# Fitting a minibinder to a YolD-like protein

Our site is marked by a tryptophan that sits on a helix, right beside a second one. It belongs to a YolD-like family protein from Shouchella, and we will follow a 71-residue minibinder against it. Every structure and effect on binding here was a prediction model's presumably reasonable guess, and none was measured.

The target: GELDDDRWWKIGEIIMDALNHTLVVRLTYWQDGYYIDKDCHIYKVDELNKRIRIEYGPSDDSKREWIDTRVIYDVQLV

The starting binder: NEEERNRRPITPEFERRAWAEMREALKALGPEAMLDALLRFIVLMTEGTVGEVEEFVREVQAEAAEARRRQ

Predicted complex (target, then binder):
């Protein structure tokens, strides 16, 4: 895994805040050979399958996606 | 009573304390175990009770102590 344990406690705190207060985050994750940034809401954590559910895009055409936590590089509040 | 106390809502003060305790324990775990514990902690903090969070923090602290002994 590429996850740095020093980084993950900070990321976890941001994920929890975003869930509790419905905050927008900038999620950076690895996909198909590239880092991708998305501004999104996090609205579910699936600890069994180790993934988060995000929603992004315009309000009238939003998309939902599961992101495996092991590909997450960074999460920041926007 | 203890059951009623354990079911009370998560307060900001409790959250700060529980997070600080979890953060210290997580430092002793490897990346996979740390992530597993963190995700469950987040779910318990958002959907669980004070008692469930306290019990889980104690479990992770015990795991952390064991990990330190193996070093």
């Amino acid at each position: 895994g590429e996850l740095d344990d020093d980084r993950w406690w900070k990321i976890g705190e941001i994920i929890m805040d975003a869930l509790n207060h419905t905050l927008v985050v900038r999620l950076t994750y690895w996909q198909d050979g590239y880092y991708i940034d998305k501004d999104c809401h996090i609205y579910k954590v699936d600890e069994l399958n180790k993934r988060i559910r995000i929603e992004y895009g315009p309000s009238d055409d939003s998309k939902r996606e599961w992101i495996d936590t092991r590909v997450i590089y960074d999460v920041q509040l926007v | 009573n203890e059951e009623e106390r354990n079911r009370r809502p998560i307060t900001p003060e409790f959250e700060r304390r529980a997070w600080a305790e979890m953060r210290e324990a997580l430092k002793a775990l490897g990346p996979e175990a740390m992530l597993d514990a963190l995700l469950r902690f987040i779910v318990l903090m958002t959907e669980g009770t004070v008692g469930e969070v306290e019990e889980f923090v104690r479990e992770v602290q015990a795991e952390a102590a064991e990990a330190r002994r193996r070093q």

The target's tryptophans, W8 and W9, shared their helix with E13, M16 and D17, while V45, E47 and K50 lay on nearby strands and a loop. The binder met this surface with its second and third helices.

## 1. M34F

We began on binder helix 3 with M34F, where the methionine rested against the target's D5 and W8. After this substitution, the binder showed a predicted gain in affinity over the starting design. The phenylalanine kept D5 and traded W8 for W9, perhaps because a rigid ring suited the edge of the tryptophan pair. F34 was carried forward.

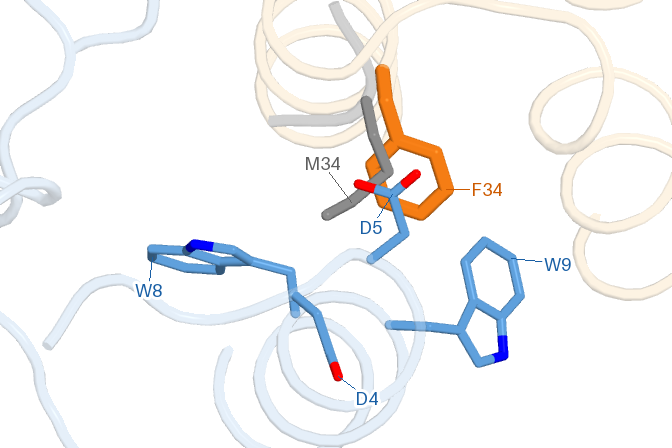
M34F beside target D4, D5, W8 and W9, with the old side chain gray, the new one orange and target residues blue. Each close-up shows one of several predicted models, with close polar atoms joined by dashes; the text goes by what most predictions agree on, which may be fewer bonds.

## 2. F34N

F34N replaced that ring, which touched target D5 and W9, with a small amide. What this variant did to modelled binding, relative to the best design so far, was reduce it. The asparagine only grazed D5, suggesting that the position needed nonpolar bulk. F34 stayed.

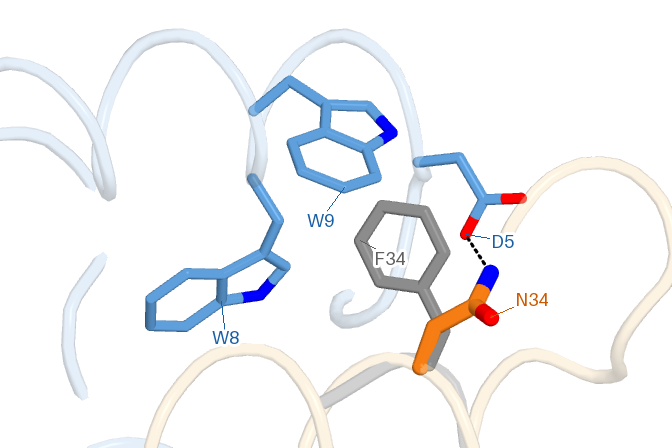
F34N with target D5, W8 and W9.

## 3. R23I

On helix 2, R23I changed an arginine that lay against target W9. Predicted affinity afterward stood below that of the best design so far. Isoleucine still touched W9, and binder T46 gained target M16, but binder M22 and L38 both lost W9. The cost may have come from that looser packing nearby.

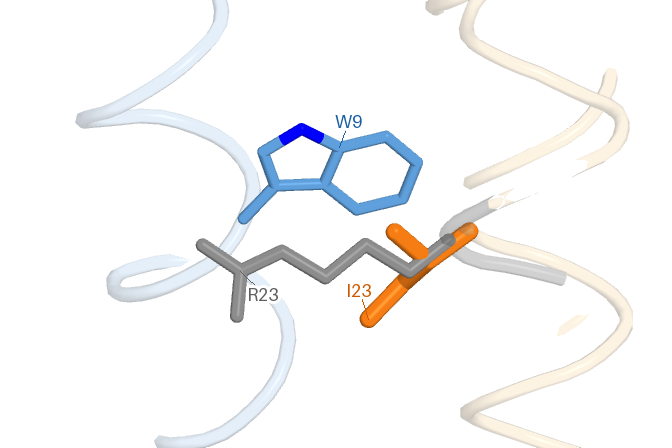
R23I with target W9.

## 4. L39W

Back on helix 3, L39W enlarged a leucine that contacted target V45, E47, K50 and T69. As a variant of the best design so far, it was predicted to be a stronger binder. The tryptophan kept V45 and T69, left E47 and K50, and reached target W8, I15, I52 and I72. Its broad ring probably filled a hydrophobic hollow between helix and strands. W39 was kept.

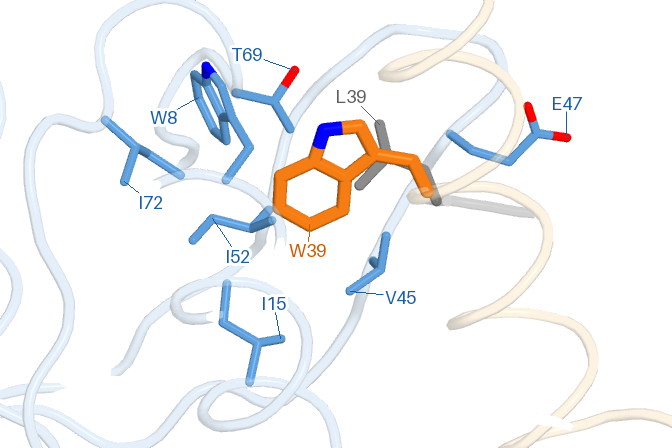
L39W among target W8, I15, V45, E47, I52, T69 and I72.

## 5. R8A

R8A trimmed a binder loop arginine that leaned on target N20. If tested, it was expected to come out level with the best design so far. Alanine made no lasting contact, so the touch on N20 was apparently worth little. The substitution was not adopted.

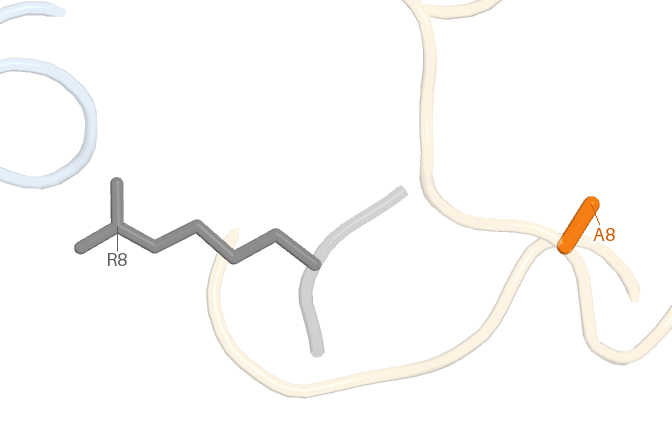
R8A, with the old binder laid onto the new pose and no target residue near enough to draw.

## 6. F41M

F41M altered a helix 3 phenylalanine that had no consistent contact with the target. With it, the binder showed a computed loss in affinity. Methionine made no such contact either, but other binder residues shifted: W19 lost target G12 and E13, and W39 lost target W8, while F34 gained W8 and I42 gained target I15. The ring may have braced the binding face, and it stayed.

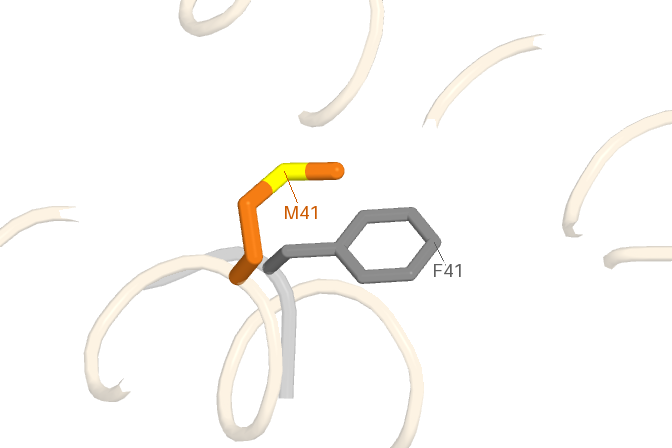
F41M, with no target residue near enough to draw.

## 7. E15H

On helix 2, E15H replaced a glutamate that just brushed target N20. What this did to predicted binding was essentially nothing. Histidine settled against target M16, but that contact seemingly added little, and the binder kept E15.

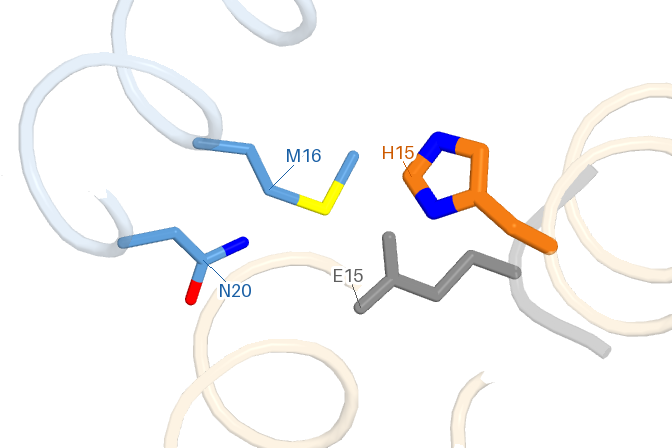
E15H with target M16 and N20.

## 8. R23S

R23S shortened the helix 2 arginine, which by now formed a salt bridge with target D6 as well as touching W9. Modelled affinity stood below that of the best design so far. Serine retained W9 without the bridge, and binder F34 picked up target W8. Losing reach or charge might have mattered in this particular design, though the contacts did not settle the cause.

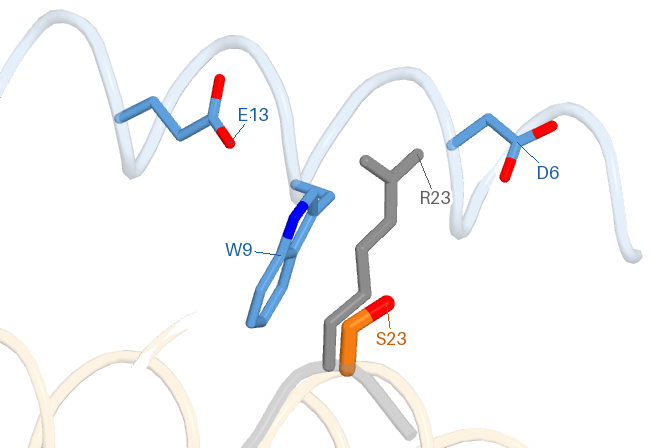
R23S with target D6, W9 and E13.

## 9. E47M

The binder had its own E47, on helix 3, in a salt bridge with target K44, and E47M made it neutral. This variant was computed to be a weaker binder than the best design so far. Methionine found no stable partner, so the missing charge pair was the likely cost.

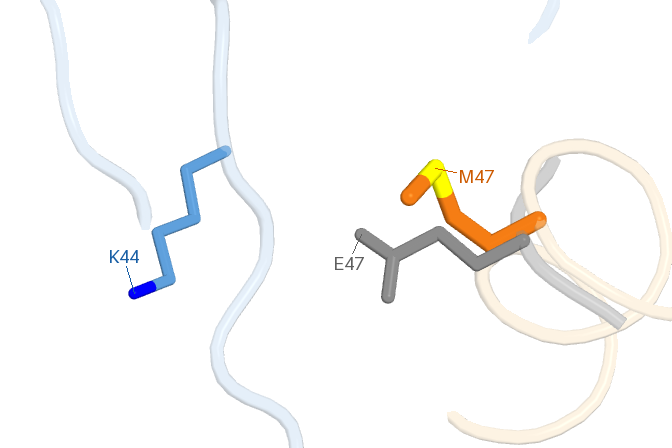
Binder E47M with target K44.

## 10. L35K

L35K put a charge on helix 3 where leucine lay against target W8. In a test, it was expected to finish behind the best design so far. Lysine still touched W8, and binder I42 gained target I15, but binder L38 lost W8 and V43 lost target E47. A charged tip probably suited this nonpolar patch less well and unsettled its neighbours.

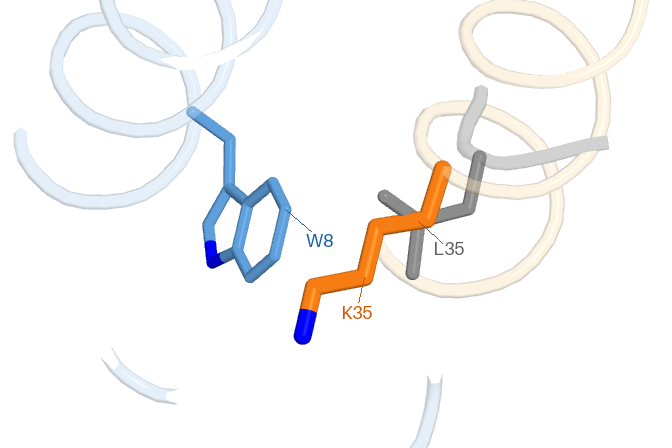
L35K with target W8.

## 11. E47R

E47R reversed the charge of the binder glutamate that paired with target K44. After this substitution, the model showed a loss in affinity relative to the best design so far. Arginine only skimmed the target's V45 and E47. Like methionine, it gave up the salt bridge, which pointed to a preference for an acid here.

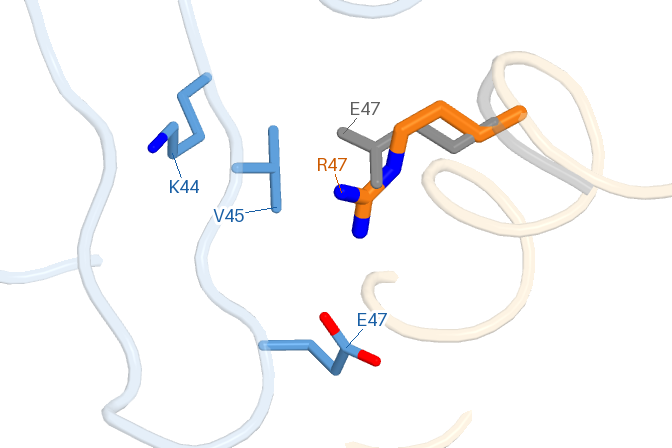
Binder E47R with target K44, V45 and E47.

## 12. W39M

W39M put a flexible chain in place of the ring that touched target W8, I15, V45, I52, T69 and I72. What it did to predicted binding was reduce it sharply. Methionine reached only target V45, E47 and T69. Like the original leucine, it was hydrophobic but apparently too small to fill the hollow. W39 remained.

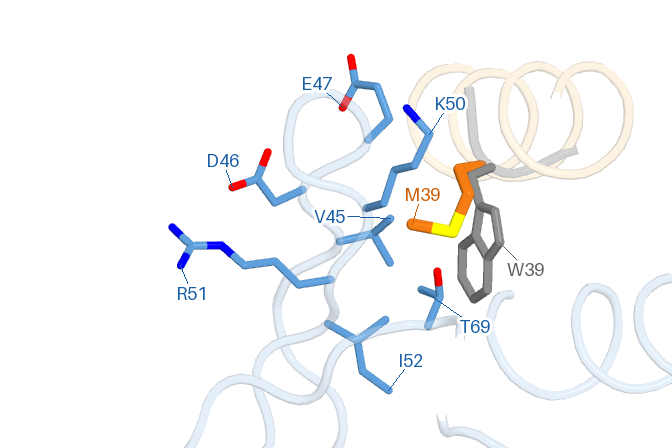
W39M with target V45, D46, E47, K50, R51, I52 and T69.

## 13. W19R

On helix 2, W19R replaced a tryptophan that covered target W9, G12, E13 and M16 and hydrogen-bonded to E13. Predicted affinity afterward stood far above that of the best design so far. Arginine held on to W9 and M16 and formed salt bridges with target E13 and D17, while binder F41 now reached W9 and M16 too. Presumably its long stem served the nonpolar surface while its charged tip matched the acids. R19 was carried forward.

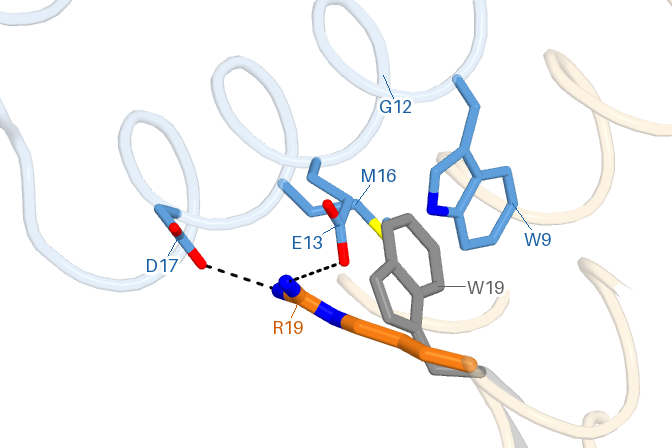
W19R with target W9, G12, E13, M16 and D17.

## 14. R23K

One helical turn along, R23K swapped the arginine on target D6 and W9 for another positive residue. As a variant of the best design so far, it was modelled as an equally effective binder. Lysine touched W9 without bridging to D6, so that bridge seemed dispensable here. R23 was retained.

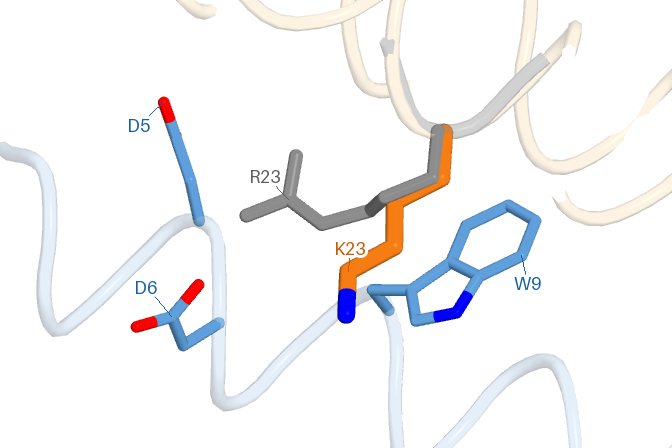
R23K with target D5, D6 and W9.

## 15. L38I

L38I moved a branch point in the helix 3 leucine that contacted both target W8 and W9. If tested, it was expected to come out far behind the best design so far. The model could not place this binder reliably, leaving no contacts to interpret. Branching next to the backbone may have spoiled a close fit against the tryptophans.

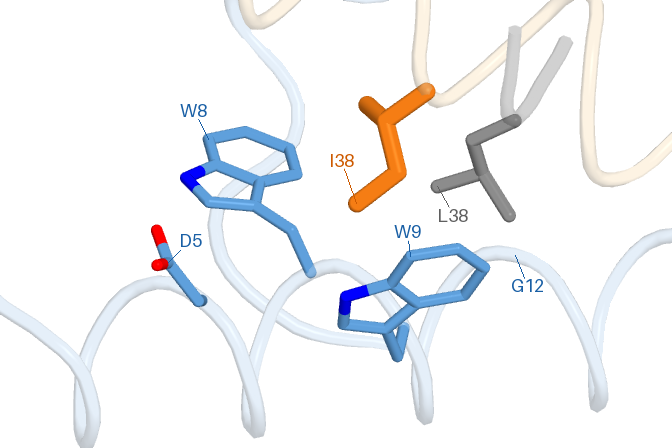
L38I with target D5, W8, W9 and G12.

## 16. R23L

R23L took the charge off the helix 2 position that bridged to target D6 and lay on W9. After this substitution, the binder showed predicted parity with the best design so far, and R23 stayed. Leucine kept only W9, which apparently sufficed. Isoleucine and serine had also touched W9 yet fared worse, but they were tried before W19R, so either shape or surroundings could explain the difference.

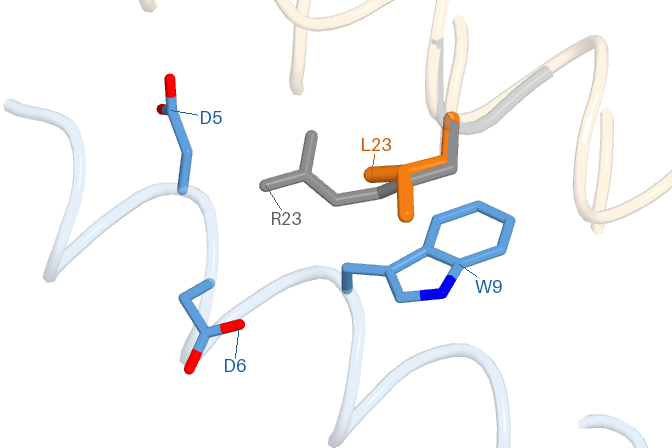
R23L with target D5, D6 and W9.

## The resulting design and what the target wanted

The best design overall carried W19R/M34F/L39W. It was predicted to bind far better than the start, through a confidently modelled interface.

Its sequence: NEEERNRRPITPEFERRARAEMREALKALGPEAFLDALWRFIVLMTEGTVGEVEEFVREVQAEAAEARRRQ

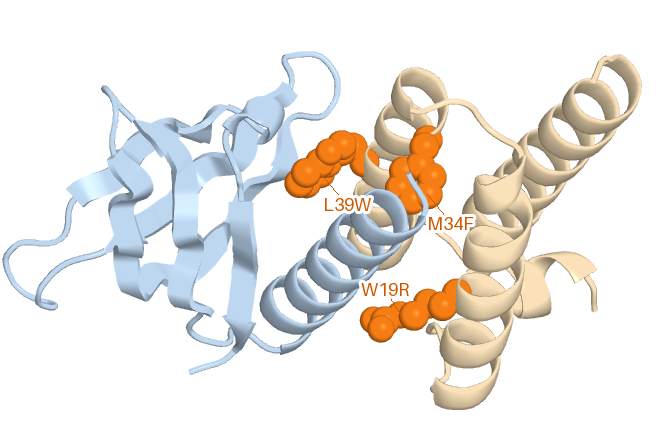
The whole final complex, with the target pale blue, the binder pale orange and the side chains changed from the start as orange spheres.

So what did the predictions favor? On binder helix 3, they favored a large aromatic residue at 39, reaching target I15, V45, I52, T69 and I72. Around the target's tryptophan pair they preferred phenylalanine at 34 and leucines at 35 and 38. They also favored phenylalanine at 41, even before it touched the target, and an acid at 47 opposite target K44.

On helix 2, they favored arginine at 19, lying on target W9 and M16 and pairing with E13 and D17. With that in place, binder position 23 accepted arginine, lysine or leucine against W9. Binder positions 8 and 15 were indifferent to the one substitution tried at each.

Above all, the predictions argued against shrinking binder position 39 or putting isoleucine at 38. They also disfavored a small polar residue at 34, lysine at 35, methionine at 41, removing the acid at 47 and, at least alongside binder W19, isoleucine or serine at 23.